The target was ThiS, a small sulfur carrier protein, from Micrococcales. Its site ran from a strand bearing E15, H17 and E18 across a helix bearing L28, D31, V32 and T33, then on to the loop residues G34, R35 and D45 and the stretch from I78 to Q83.

Target sequence: MTDREHPPTIVLNGEHHELPGATSALDLIADVTGRELQTDGTPADGGRLGIALAVDGEVIRRGAWSGFALADGHTVDIVTAVQGG

Starting antibody Fv: VH: EVQLVQSGAEVKKPGASVKVSCKASGYSSYYLNMHWVRQAPGQGLEWIGYIDQSTGDTTYRRKFQGRVTMTADTSTSTVYMELSSLRSEDTAVYYCARSNLLIFRFQYWGQGTLVTVSS VL: DVQVTQSPSSLSASVGDRVTITCRSSQSISDLFLSYYLSWYLHKPGKAPQLLIYETSIRASGVPDRFSGSGSGTDFTLTISSLQPEDFATYYCQQNYNNIVTFGQGTKVEIK

This is the structural model for those sequences.
């Protein structure tokens, strides 16, 4: 009976990971990088994050991370962002 | 507050195995790796490998492949590193160090465990 | 395989001196990846290593502002603008590539 409902899971960079309850994209990125992030997705320490996010193949803009709810079965790709120059 | 507490010093003979523990407190274990780094006398820091604490997946430096095994016990928040077929050059202080899943910077370290291999 | 080489392997300095330590990657790889994973540590005998700088130039919490990091491509530096008595230690750079971590061989900073 305990297996009738399972914790939500995502495929994060090709591997299955459980979500610890209601999780925004911002929450996930903060946890997997260890960075404290402001609601606009910028690091509180004033440094660079250098991260891009795609969910189910669609790029999610940094400013939208806090409002993006992750769900069971999402495919999440977190990659290094390239800056010009 | 994150703390990593390692097991005590070990004295071993060549050919034996050693198992060092690293008990973590003060954090969730969802998106974290535990790394092992050693320093032999007069030498620099040498990375051994890591274990993903939530999945149990491991990655080892090629030099240690086949001699090292890392395991995690989530019920006690403890990670183990076992090194087999010990040689005198394995004499070192062994540290555990935590990273997040995707970024390998080592903010938190254990106090170190001296392993001495003497014939 | 990425190798990381520090220079110098040791130096002697006085309190108040400006000290510069360099770290060079052996491979031509993307500047962005090297920059994201380049960190500096301080290590004293009998103590665990201490993170000083991460992502090339960001000071870790509690690290004094006399420590600064810079660099790009294959060449990175740690600078101590005015050496203090507590700064006599061995310094390591660290980076990772394809989930393999490499430390430089270390730079020992000794009192003159």
């Amino acid at each position: 009976m305990t297996d009738r409902e399972h914790p939500p899971t995502i495929v994060l960079n090709g591997e299955h990971h459980e979500l610890p309850g209601a999780t925004s994209a911002l929450d996930l990125i903060a946890d997997v990088t260890g960075r404290e992030l402001q609601t606009d997705g910028t690091p509180a320490d004033g440094g660079r994050l250098g991260i891009a996010l795609a969910v189910d193949g669609e790029v999610i803009r940094r400013g939208a991370w806090s409002g993006f709810a992750l769900a069971d079965g999402h495919t999440v790709d977190i990659v290094t962002a390239v800056q010009g120059g | 507050e994150v703390q990593l507490v390692q097991s005590g010093a070990e004295v071993k003979k060549p050919g034996a195995s050693v198992k060092v523990s690293c008990k973590a407190s003060g954090y969730s274990s969802y998106y974290l790796n535990m790394h092992w780094v050693r320093q032999a006398p007069g030498q620099g820091l040498e990375w051994i490998g890591y274990i993903d604490q939530s999945t149990g997946d491991t990655t080892y430096r090629r030099k240690f492949q086949g001699r090292v095994t890392m395991t995690a016990d989530t019920s006690t928040s403890t990670v183990y590193m076992e090194l087999s077929s010990l040689r005198s050059e394995d004499t070192a202080v062994y540290y555990c160090a935590r990273s997040n899943l995707l970024i390998f910077r080592f903010q938190y370290w254990g106090q170190g465990t001296l392993v001495t291999v003497s014939s | 395989d990425v190798q990381v080489t520090q220079s110098p392997s040791s130096l002697s300095a006085s309190v108040g001196d400006r000290v510069t330590i360099t770290c060079r990657s052996s491979q031509s790889i993307s500047d962005l990846f090297l920059s994201y994973y380049l960190s500096w540590y301080l290590h004293k005998p009998g103590k665990a290593p201490q993170l000083l700088i991460y992502e090339t130039s960001i000071r870790a919490s509690g690290v004094p502002d006399r420590f600064s990091g810079s660099g790009s491509g294959t060449d990175f530096t740690l600078t101590i603008s005015s050496l203090q008595p507590e700064d006599f230690a061995t310094y390591y750079c660290q980076q990772n590539y394809n989930n393999i971590v490499t430390f430089g061989q270390g730079t020992k900073v000794e009192i003159k």

All structures and outcomes were in silico predictions, with binding judged by how a model rated the interface. Antibody residues carry the prefix HC (heavy chain) or LC (light chain), unprefixed residues are the target's, and numbering is sequential along each chain.

Round 1 tried HC D52H, which scored below the starting design. Both side chains only grazed target H17 from CDR-H2. Nearby, HC Y30 traded its packing on P20 for H17, and HC S29 gained a hydrogen bond to D31. These shifts did not clearly explain the decline, and the start remained the incumbent.

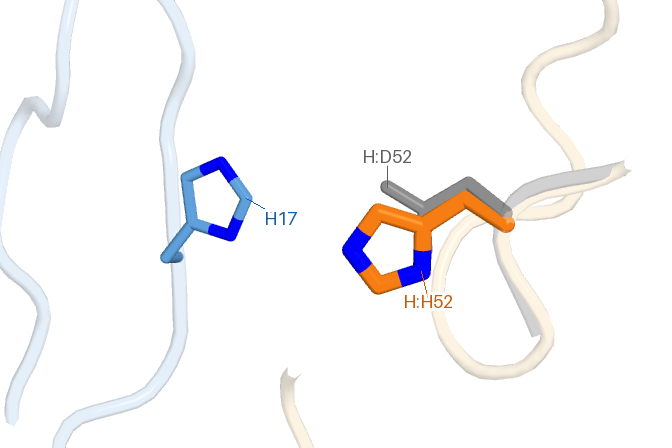
HC D52H beside target H17, with the old side chain gray, the new one orange and the target blue. Throughout, dashed lines are the polar contacts of just the one model drawn; some don't hold up in repeat predictions, and the text doesn't count them.

In round 2, HC Y31F was predicted to improve binding and became the incumbent. The CDR-H1 tyrosine had lain against H17, P20, L28, D31 and V32 and hydrogen-bonded to the E18 backbone. Phenylalanine gave up that bond, nestled among H17, L19, L28 and V32, and bonded to D31 through its own backbone. This largely hydrophobic patch probably suited a ring with no hydroxyl to bury.

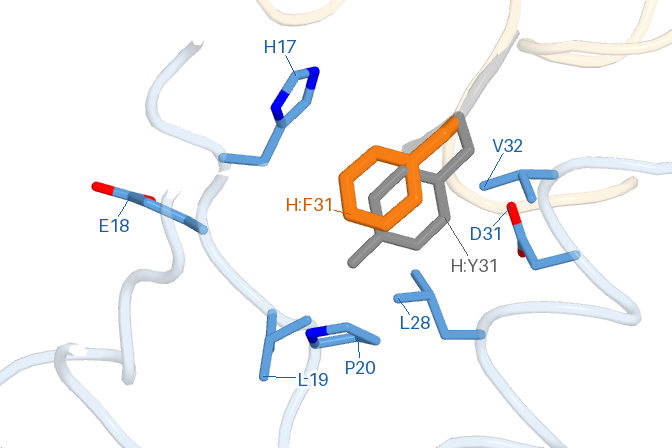
HC Y31F among target H17, E18, L19, P20, L28, D31 and V32.

HC D57S, in round 3, scored above the incumbent and was carried forward. Aspartate in CDR-H2 had placed a negative charge close to target E15, whereas neutral serine hydrogen-bonded to it, plausibly turning repulsion into attraction. HC D52 also gained a hydrogen bond to H17, although its own charge now lay near E15.

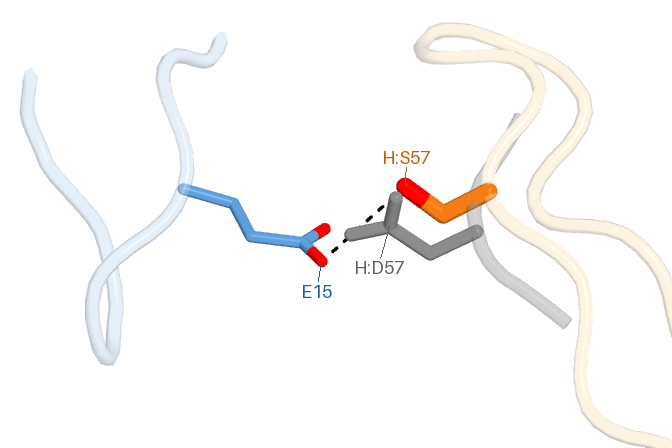
HC D57S beside target E15.

Round 4 combined HC Y30V + HC L101S and was predicted to impair binding severely. HC Y30 had rested on L19 and P20, and HC L101, in CDR-H3, on V32. The variant could not be placed reliably. Both substitutions removed nonpolar surface, a likely cost, but their shares could not be separated.

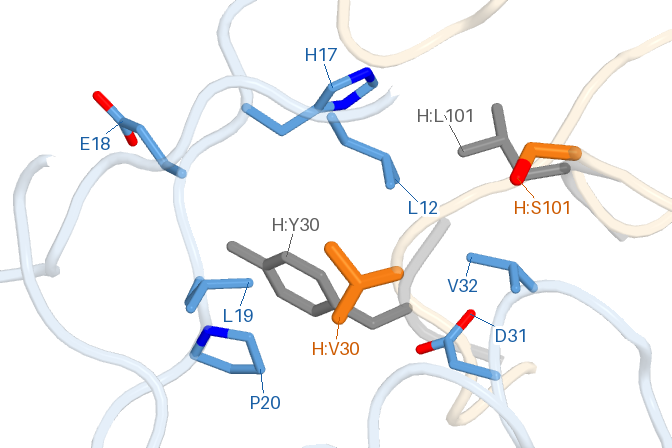
HC Y30V + HC L101S near target L19, P20, D31 and V32.

Round 5, HC R105Y + LC Y54A, scored below the incumbent. The CDR-H3 arginine had hydrogen-bonded to the backbone of T33 and G34, which tyrosine merely brushed. Alanine removed the framework hydrogen bond from LC Y54 to D45. New light-chain contacts with T80 and G50 apparently did not make up for the combined loss.

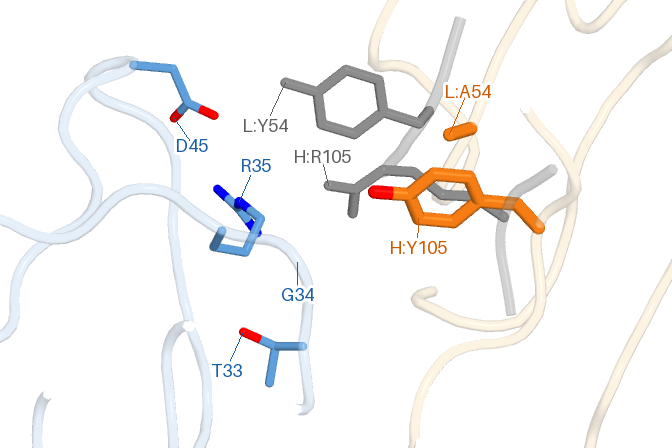
HC R105Y + LC Y54A with target T33, G34, R35 and D45.

HC Y30H + HC L101Y left predicted binding about unchanged in round 6 and was not kept. Histidine retained the P20 contact and added a hydrogen bond to D31, while tyrosine held V32 and reached L12. Packing on L19 and I78 was lost, perhaps offsetting those gains.

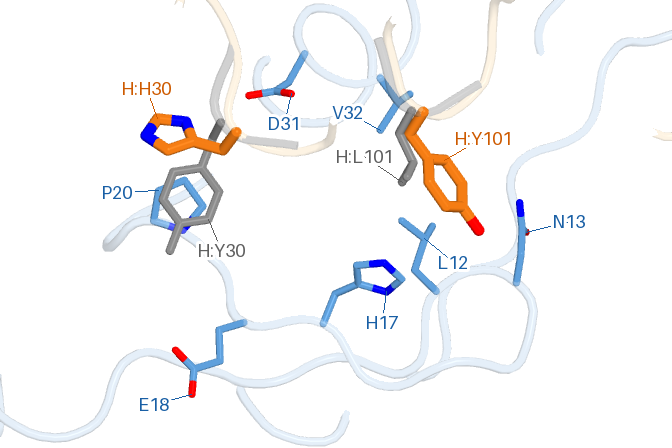
HC Y30H + HC L101Y near target L12, P20, D31 and V32.

In round 7, LC Y54N + LC E55Q fell far below the incumbent. LC Y54 had hydrogen-bonded to D45, and LC E55, in CDR-L2, had formed a salt bridge with R35. No dependable pose emerged. Asparagine's shorter reach and glutamine's lack of charge could each have contributed.

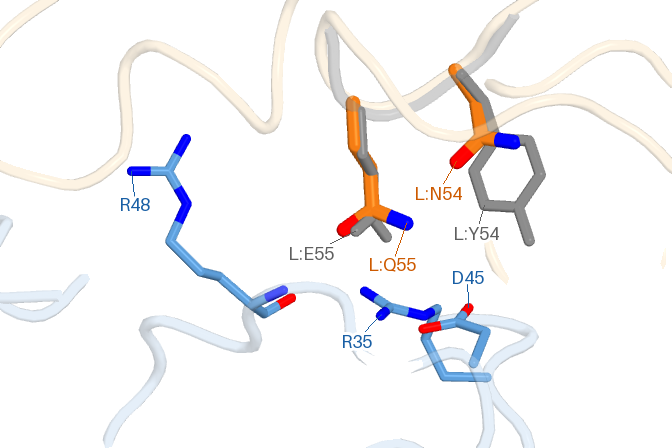
LC Y54N + LC E55Q laid onto the earlier design's pose, with target R35, D45 and R48.

Round 8 tested HC N100L, which was predicted to impair binding sharply. This CDR-H3 asparagine had hydrogen-bonded to the D31 backbone while fitting against T33 and G34. With leucine, the model found no convincing arrangement. Since leucine is similar in size but nonpolar, the amide was probably needed at the end of the target's helix.

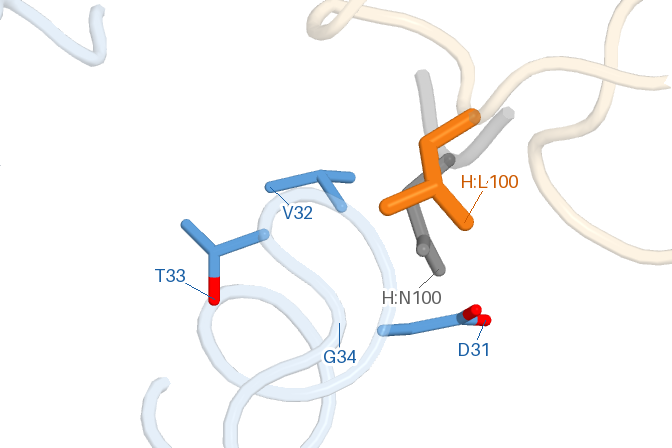
HC N100L beside target D31, V32, T33 and G34.

Round 9 paired HC F31N + LC D31H and scored far below the incumbent. HC F31 had covered H17, E18, L19, L28 and V32, whereas LC D31, in CDR-L1, had scarcely reached Q83. Losing the ring was therefore the likelier cause, although the substitutions were not isolated and the new pose was uncertain.

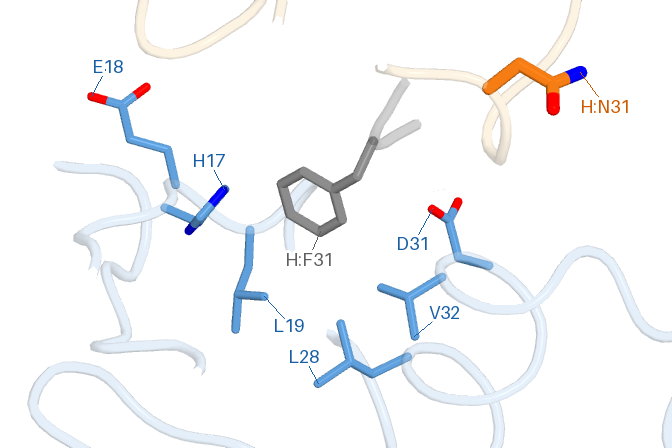
HC F31N laid onto the earlier design's pose, near target H17, L19, L28 and V32.

For HC F31H + LC E55W, round 10 predicted a large loss of binding. Histidine put a more polar ring at the position facing the hydrophobic patch, and tryptophan replaced the acidic partner of R35 with neutral bulk. Either might have been responsible, and there was no trustworthy pose to inspect.

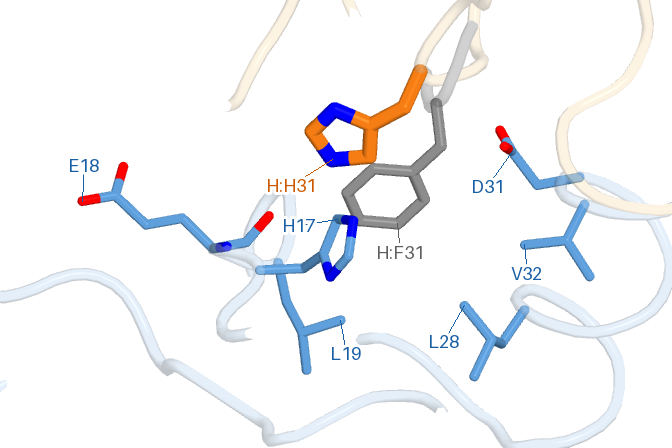
HC F31H laid onto the earlier design's pose, near target H17, L19, L28 and V32.

LC S30D scored level with the incumbent in round 11 and was set aside. Neither residue made a lasting target contact from this CDR-L1 position. Elsewhere, LC Y36 gained a hydrogen bond to the G50 backbone, and LC Y54 lost its bond to D45.

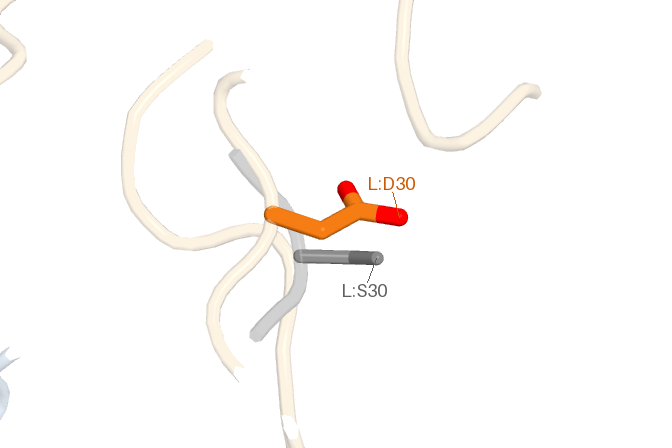
LC S30D, with no target residue close enough to be drawn.

Round 12 introduced LC E55A, which was predicted to impair binding greatly. Glutamate had both leaned against R35 and paired with its charge. Alanine kept no stable contact, and the pose shifted. This single substitution suggested that the R35 interaction helped orient the antibody, and that disrupting it could also have mattered in rounds 7 and 10.

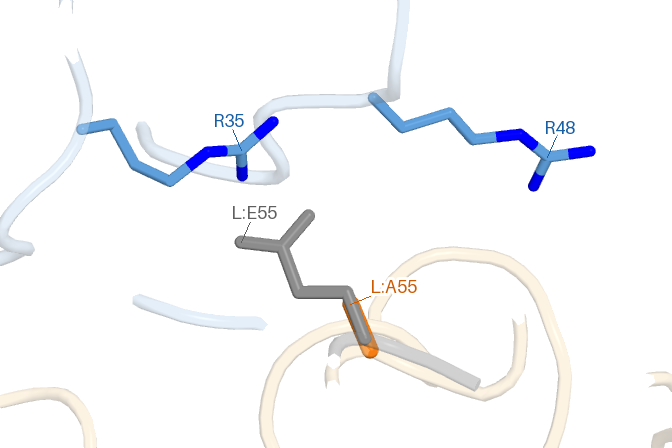
LC E55A with target R35 and R48.

In round 13, HC I103T + LC I58Q made little predicted difference, so the incumbent stayed. Threonine in CDR-H3 preserved isoleucine's packing against T33 and added a hydrogen bond to its backbone. At LC position 58, in CDR-L2, both side chains only skimmed the target.

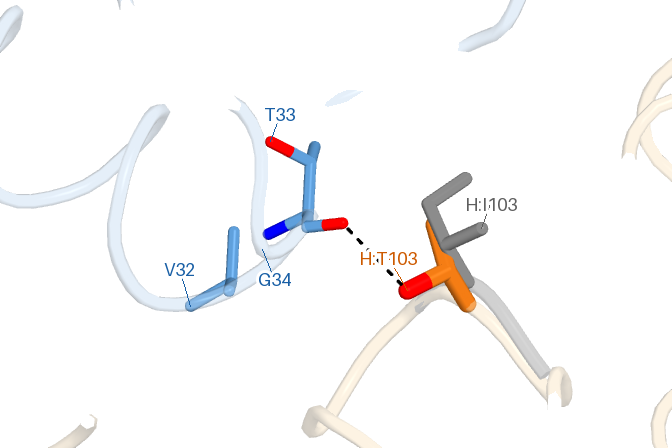
HC I103T beside target V32, T33 and G34.

Round 14 brought HC D52E + HC S54Q, which scored above the incumbent and replaced it. Glutamate kept the hydrogen bond to H17 and now also packed against it, though its charge remained near E15. Serine had only brushed H17, whereas glutamine hydrogen-bonded to the E18 backbone. LC F33 also gained contact with A81. Longer CDR-H2 side chains seemed to reach the strand better, but neither substitution could be credited alone.

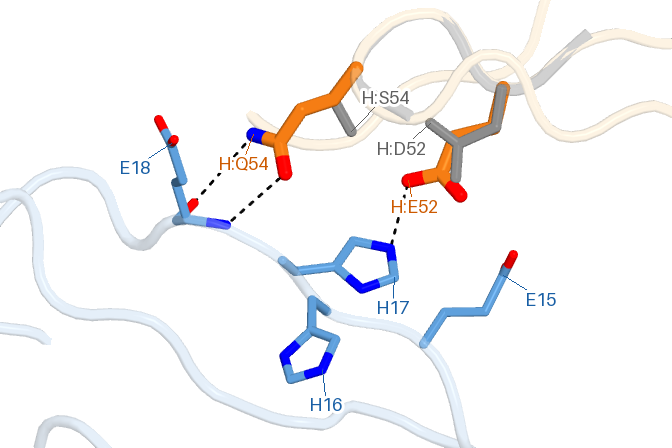
HC D52E + HC S54Q along target E15, H16, H17 and E18.

HC N100L + HC L102F, in round 15, dropped far below the new incumbent. HC L102 had contacted V32 and I78 and shared a backbone hydrogen bond with V32. The variant had no reliable placement. Because HC N100L had been so damaging alone, the effect of phenylalanine remained unknown.

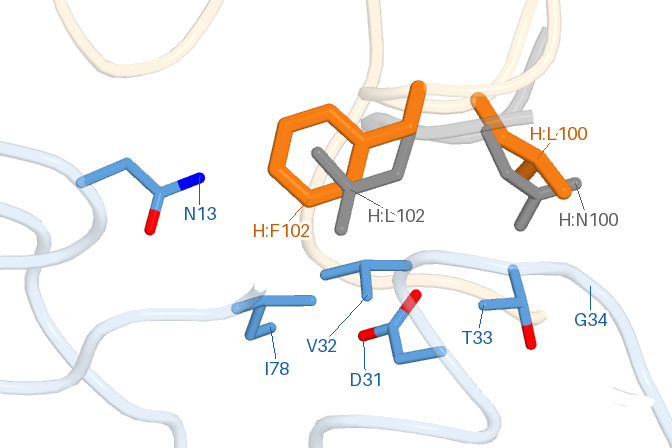
HC N100L + HC L102F near target D31, V32, T33, G34 and I78.

Round 16 tried HC Y30H alone, which scored on a par with the incumbent and was not adopted. Histidine kept the P20 contact and the backbone bond to D31, exchanging packing on L19 for a hydrogen bond to the E18 backbone. As in round 6, either ring appeared acceptable.

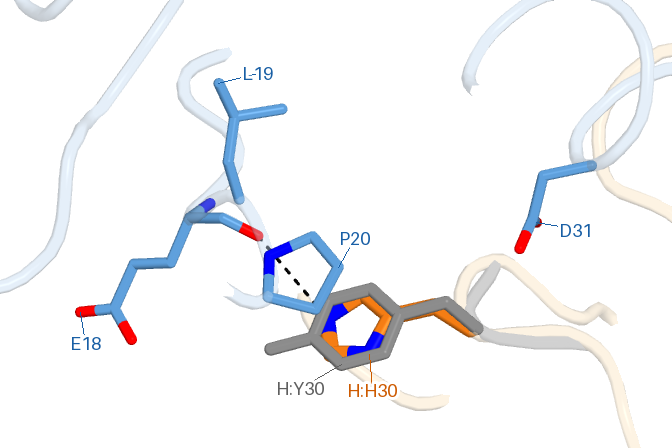
HC Y30H with target E18, L19, P20 and D31.

The best design was that of round 14, carrying HC Y31F + HC D52E + HC S54Q + HC D57S. It scored far above the start, and its interface was modelled with confidence.

Final sequence: VH: EVQLVQSGAEVKKPGASVKVSCKASGYSSYFLNMHWVRQAPGQGLEWIGYIEQQTGSTTYRRKFQGRVTMTADTSTSTVYMELSSLRSEDTAVYYCARSNLLIFRFQYWGQGTLVTVSS VL: DVQVTQSPSSLSASVGDRVTITCRSSQSISDLFLSYYLSWYLHKPGKAPQLLIYETSIRASGVPDRFSGSGSGTDFTLTISSLQPEDFATYYCQQNYNNIVTFGQGTKVEIK

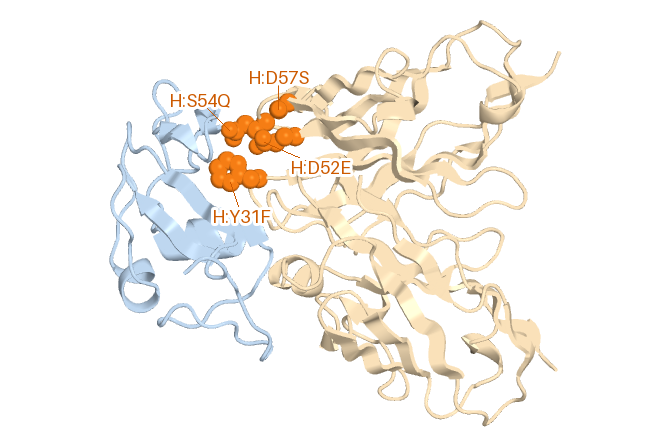
The final complex, with the target pale blue, the binder pale orange and side chains that differ from the start as orange spheres.

Overall, the predictions favored a nonpolar aromatic ring at HC 31 against L19, L28 and V32, asparagine at HC 100 for the D31 backbone, and glutamate at LC 55 opposite R35. Along the strand, they preferred a small neutral hydrogen-bonding residue at HC 57 and, as a pair, longer polar side chains at HC 52 and HC 54. Leucines at HC 101 and HC 102 covered V32, while HC 30 accepted tyrosine or histidine. The substitutions to avoid were those placing an acid at HC 57, histidine at HC 52 or leucine at HC 100, or removing the charge at LC 55. On the weaker evidence of paired substitutions, the predictions also disfavored polar replacements for HC F31, shrinking HC Y30 and HC L101 together, and giving up the hydrogen bonds of both HC R105 and LC Y54.